Student: How can a helical minibinder cover a surface where greasy side chains lie among charges and exposed loop backbone? My target is a Macro domain-containing protein.

Target: MSCQIIKDKKILDTECQVIVNPVNCEGIIETQLHQDLNKIYPELEEIYKQKCEEGFITMGSIHLYKNILFFPIKETQREPTKLENLEKALKCFMRTYEALEIKSIAFPNLTHKISKELIALIPSLMLTSLNPCKALTFIYLE

Starting binder: MSEKEIQEERYKLAKMALEGKMSKEEIKDLIEDLQSAFIIELVNVSNFKSKPNIISLKIFQKLIKKLIKKLQ

Computed backbone of the complex, before any changes:
């Protein structure tokens, strides 16, 4: 277990191999992180839309493109993230990260646009799910 | 269990699910297994040394889509 919280550094400045990009399954860009990643990888928006259409990015299935892990947590842009959606993505990550050769990974703050009732539960879910992870895991609050 | 035996079991379970012979919870578990297997197979194909065929990837996706519809 080695999940660490990072409070004073931006996720885009991470030294981790992989950056988690939380997404919906519709292929609609809705977060500042995604917009910033698209500036770094200009093809990212097209890849994201294509992988949604092809069924690579669906609830319960993650997709690695270069160092960006598409992490679906919402079916549509308009619905709030449910705790069970986050659980599905984390379970898929835990089953596949070794095959994906992920040695270190940076998670953004997943409490953004989550219902207020669930905000307190997300850190516990993250720590519990990632506890057996052998990869270095970092959660960025900024 | 060998990888071949695991794949045969997956196809058998998928057939049972589509025939209405599995509970919704069993179908959910099968979908999770197939989604993980698909990701692993995609890595094997993407590493350009892999021999698993692209047909296998399409079959996984088709089965996953059918099973998801079955839950609805």

Tutor: It must bury the grease while giving the polar groups partners. Initially, binder helix 2 lies across the target's Phe56 loop and Arg95 helix, while helix 3 meets the loop. All structures and binding effects here are computed, with no experimental test.

Student: Taking that binder as the baseline, does Ser36→Asp/Gln61→Ala reduce binding?

Tutor: Yes, the prediction is weaker. Ser36 in helix 2 rested against target Arg95, and Gln61 in helix 3 hydrogen-bonded to target Glu54's backbone. The mutant cannot be placed reliably, leaving the cause open.

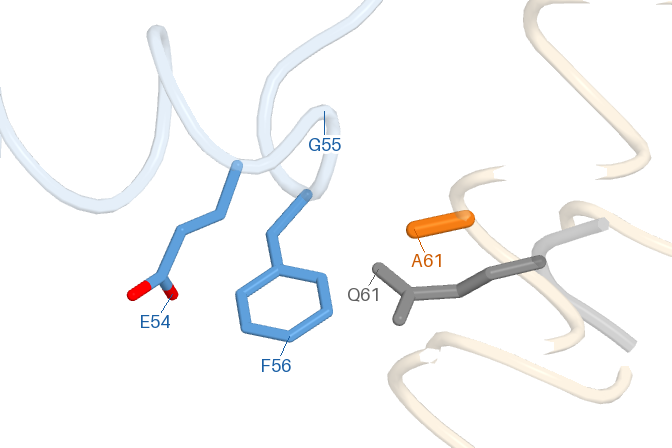
Gln61→Ala near target Glu54, Gly55 and Phe56, with old side chains gray, new ones orange and target residues blue. Here and below, any dashes link polar atoms that lie close in one sampled model; the discussion ignores those that don't recur across predictions.

Student: Would swapping the baseline for Gln35→Phe/Phe38→Ser/Val43→Ile improve things?

Tutor: No, a predicted setback, with an uncertain pose. In helix 2, Gln35 bonded to target Met59's backbone, Phe38 lay against target Phe56, and Val43 grazed target Leu100. Phenylalanine cannot make glutamine's hydrogen bond, which may contribute.

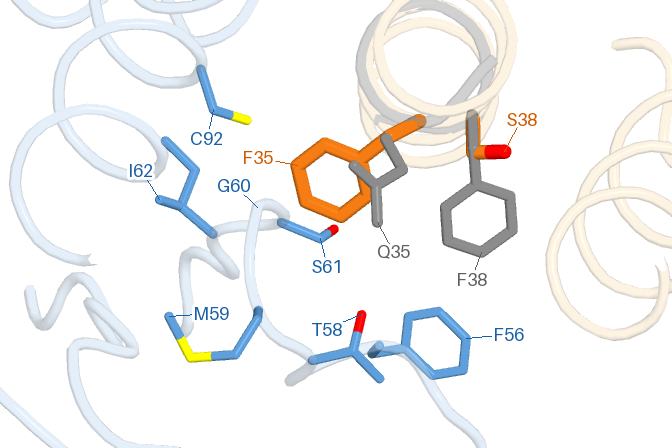
Gln35→Phe/Phe38→Ser overlaid on the earlier pose, near target Phe56 and Met59.

Student: How does binding shift with Glu32→Ala/Gln35→Tyr/Ser36→Asn?

Tutor: Downward in the model, which finds no dependable placement. Alanine cannot keep helix 2's salt bridges from Glu32 to target Lys91 and Arg95, but Gln35 and Ser36 change too, so blame is unclear.

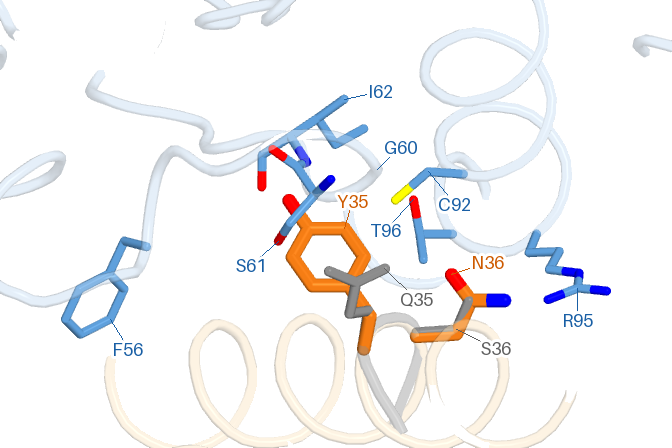
Gln35→Tyr/Ser36→Asn overlaid on the earlier pose, near target Gly60 and Arg95.

Student: Good or bad for binding: Glu32→Trp/Asp33→Gln/Leu42→Asp/Lys65→Val?

Tutor: Predicted bad, again without a trustworthy pose. Helix 2 loses two acids near target Arg95 and gains one where Leu42 covered target Phe56; either could hurt. Binder Lys65 had no lasting contact.

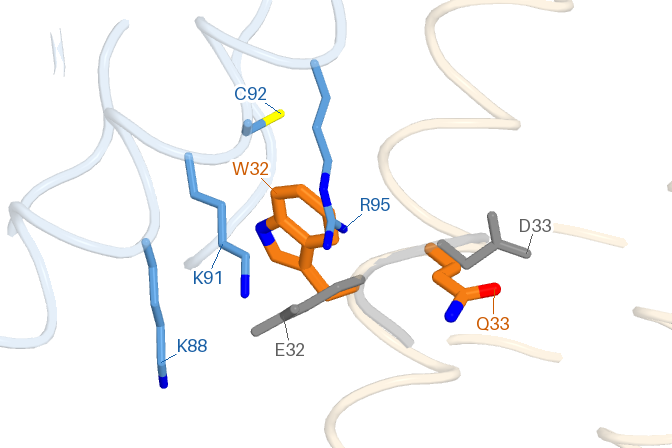
Glu32→Trp/Asp33→Gln overlaid on the earlier pose, near target Lys91 and Arg95.

Student: Is Asn47→Lys a gain, a loss or neutral?

Tutor: A predicted gain, and our new baseline. Asn47 in helix 2 had no steady partner, whereas the longer, positive lysine forms a salt bridge with target Glu101, the likely reason.

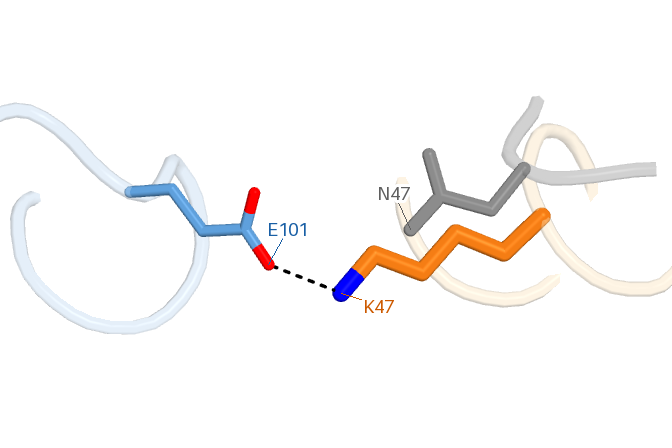
Asn47→Lys beside target Glu101.

Student: Does Lys28→Glu/Ser46→Glu/Ile64→Thr reduce affinity?

Tutor: No, it raises predicted affinity, so all three stay. Lys28 in helix 2 brushed target Glu84, but none of the new residues holds a contact, so the contacts don't explain this.

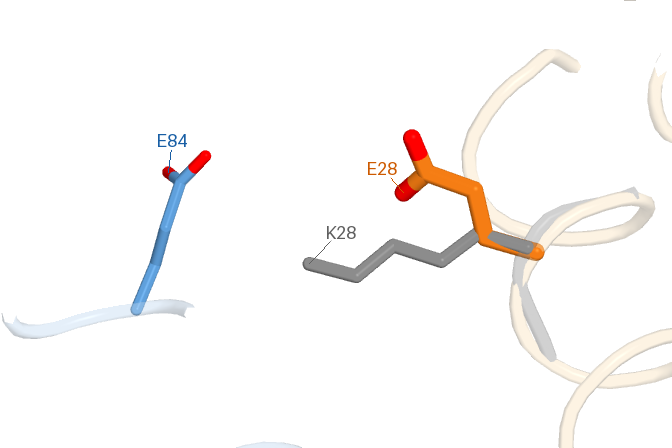
Lys28→Glu near target Glu84.

Student: Does Ser36→Asp/Phe38→Val/Gln61→Gly weaken binding?

Tutor: No, modelled binding strengthens, making this the baseline. Binder Asp36 turns a simple touch into a salt bridge with target Arg95, Val38 still meets target Phe56, and Gly61 gives up the bond to target Glu54. Binder Glu32 leaves target Lys91, while Gln35 gains a hydrogen bond to target Thr58. Asp36 also appeared in a losing mutant, so its context seems to matter.

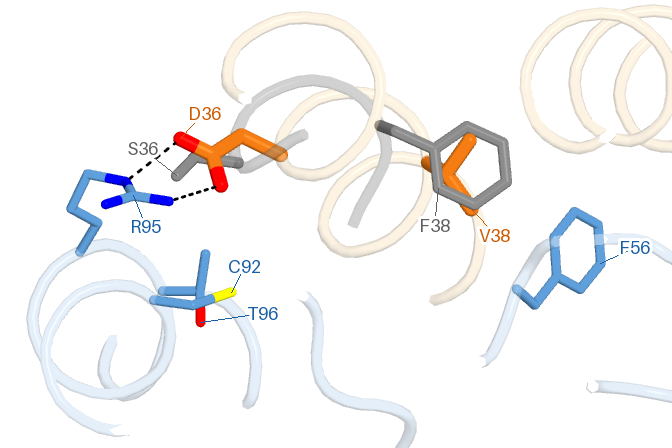
Ser36→Asp/Phe38→Val near target Arg95 and Phe56.

Student: Would Leu42→Ala/Gly61→Pro/Ile68→Lys be an improvement?

Tutor: No, a large predicted setback, with the pose unresolved. Alanine offers target Phe56 less cover, proline may distort helix 3, and lysine puts charge where Ile68 leaned on target Thr58.

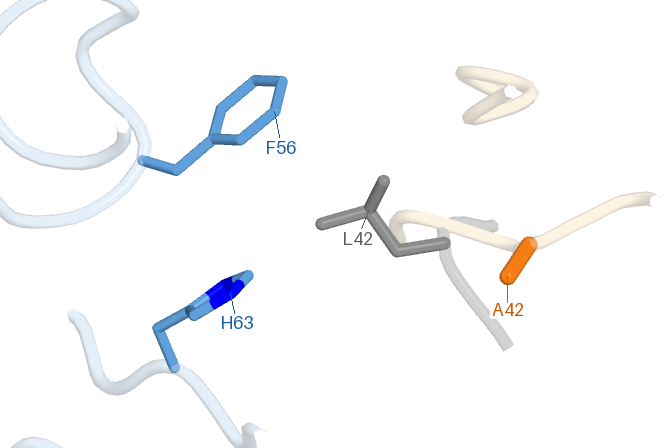
Leu42→Ala overlaid on the earlier pose, near target Phe56 and His63.

Student: Which way does Gln35→Lys shift binding?

Tutor: Sharply downward, in a prediction with no reliable pose. Gln35 bonded to target Thr58 and Met59's backbone and nestled against Ser61. Its amide both donates and accepts hydrogen bonds; lysine only donates and adds charge, which probably suits this loop poorly.

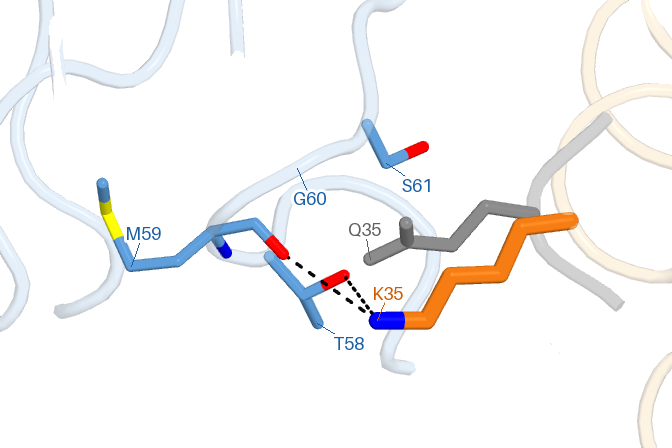
Gln35→Lys near target Thr58, Met59, Gly60 and Ser61.

Student: Good or bad: Ser23→Thr/Ile39→Ala?

Tutor: Good, as computed, and both carry forward. Binder loop position 23 stays out of contact. In helix 2, Ile39 pressed on target Ile62, Thr96 and Leu100, while alanine only skims Ile62 and Leu100. Yet binder Asp36 and Ile40 now reach target Thr96, and Leu42 reaches target His63. Less bulk may let the helix reseat, though Lys47's salt bridge and backbone bonds from binder Lys62 and Lys65 disappear.

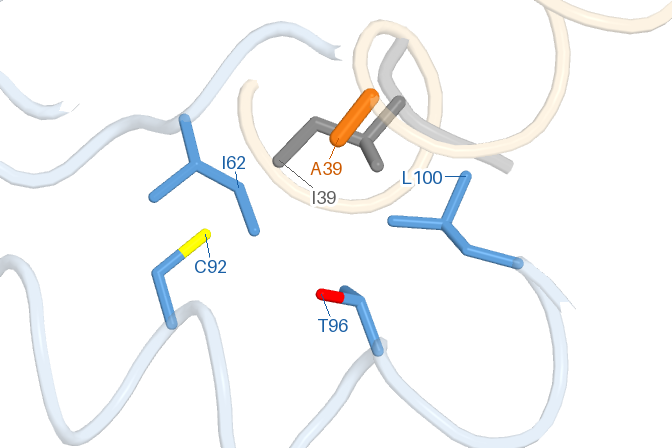
Ile39→Ala near target Ile62, Thr96 and Leu100.

Student: How would you label Ile31→Val/Leu42→Gly?

Tutor: A large predicted loss. Binder position 31 contacts nothing steadily either way. Leu42 lay against target Lys51, Phe56 and His63, which glycine scarcely reaches. Lost burial and a floppier helix 2 are plausible causes.

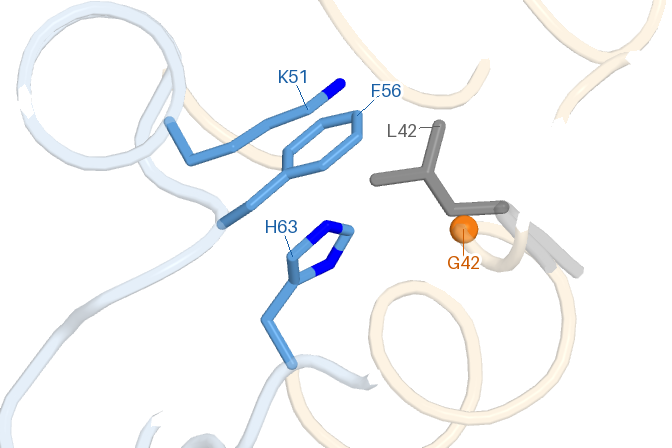
Leu42→Gly near target Lys51, Phe56 and His63.

Student: Does Glu32→Arg/Leu42→Gln/Ile68→His lower affinity?

Tutor: Yes, predicted affinity falls steeply, and placement is uncertain. Arginine could repel target Arg95, Glu32's former partner, while polar side chains replace the hydrophobic ones against target Phe56 and Thr58.

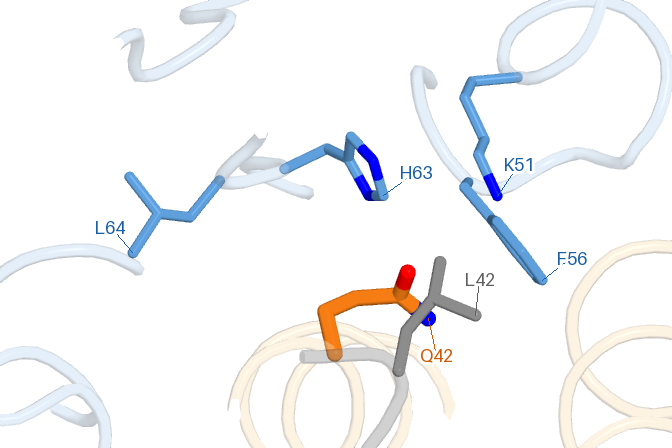
Leu42→Gln near target Lys51, Phe56 and His63.

Student: Does Ile68→Leu reduce binding?

Tutor: No, predicted binding holds, and the baseline stays. Both similarly sized hydrophobes rest on target Thr58 from helix 3.

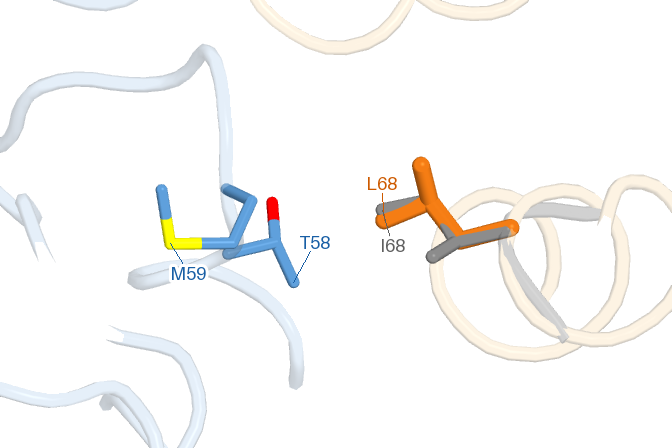
Ile68→Leu near target Thr58 and Met59.

Student: Would switching to Val38→Thr/Leu42→Met/Gly61→Asn help?

Tutor: No, a modelled setback. Binder Thr38 and Met42 keep their predecessors' contacts, and Asn61 adds a bond to target Glu54's backbone. However, binder Lys58 leaves target Phe56 and Thr64 leaves target Thr58, suggesting helix 3 shifts.

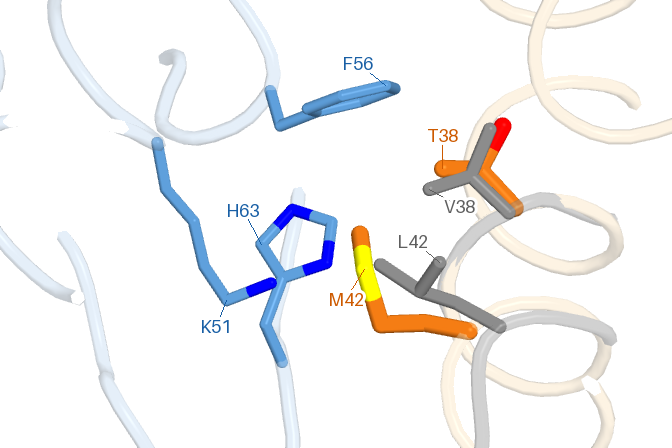
Val38→Thr/Leu42→Met near target Lys51, Phe56 and His63.

Student: How does binding move with Gln7→Arg/Lys24→Arg/Phe48→Asn/Ile68→Leu?

Tutor: Upward in the prediction, giving a new baseline. The first three, in helices 1 and 2, have no stable target contact before or after. Leu68 still meets target Thr58 and was neutral alone, so the contacts offer no explanation.

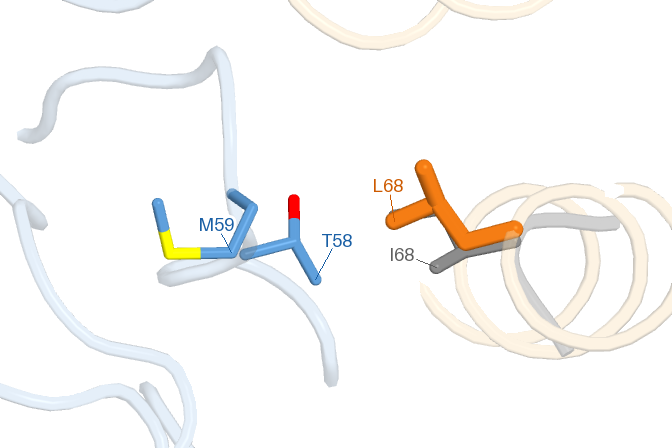
Ile68→Leu beside target Thr58 and Met59.

Student: Good or bad for binding: Gly61→Gln?

Tutor: Very bad, by prediction. Glycine only grazed the target loop; glutamine bonds to the backbone of Glu54 and Gly55. But binder Lys58 loses target Glu54 and Phe56, and Thr64 loses target Thr58. The side chain seemingly displaces helix 3, costing more than its bonds repay.

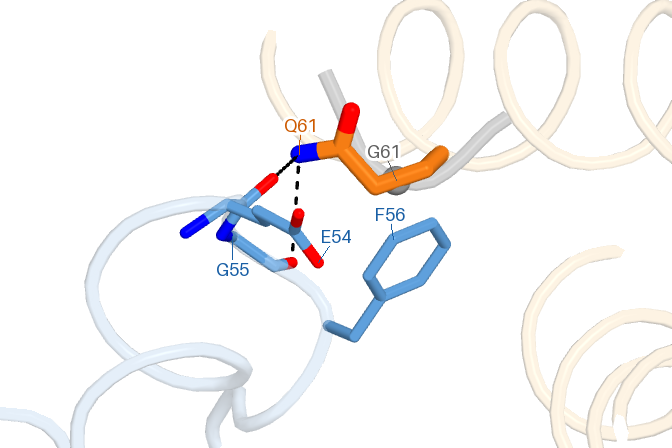
Gly61→Gln near target Glu54, Gly55 and Phe56.

Student: Which design comes out best overall?

Tutor: The baseline that gained Gln7→Arg/Lys24→Arg/Phe48→Asn/Ile68→Leu. It has a confidently modelled interface and is predicted to bind far better than the start.

Final binder: MSEKEIREERYKLAKMALEGKMTREEIEDLIEDLQDAVAIELVNVEKNKSKPNIISLKIFGKLTKKLLKKLQ

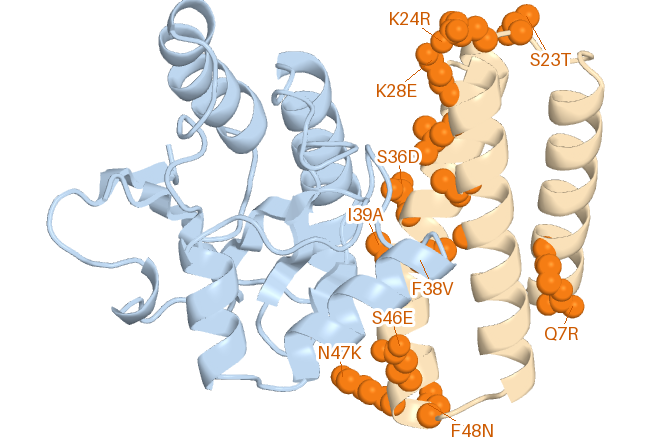
The final complex, target pale blue and binder pale orange, with side chains that differ from the start as orange spheres.

Student: So what does this target want?

Tutor: On helix 2, the predictions favor acids at 32 and 36 facing target Arg95, and glutamine at 35 for the loop around target Thr58. They favor hydrophobic Val38 and Leu42 over target Phe56, with small Ala39 beside Ile40 and Val43, which cover target Thr96, Ala99 and Leu100. Binder Glu46 ends up paired with target Lys51.

On helix 3, they favor glycine at 61, apparently letting Leu57, Lys58 and Lys65 lie along the target's Glu53-to-Phe56 stretch. Binder Thr64 and either leucine or isoleucine at 68 meet target Thr58.

The clearest things to avoid are lysine at 35 and glutamine at 61 in the evolved interface. Tiny or polar residues at 42 and losing the acid at 32 also look unfavorable, though those mutations always came with others.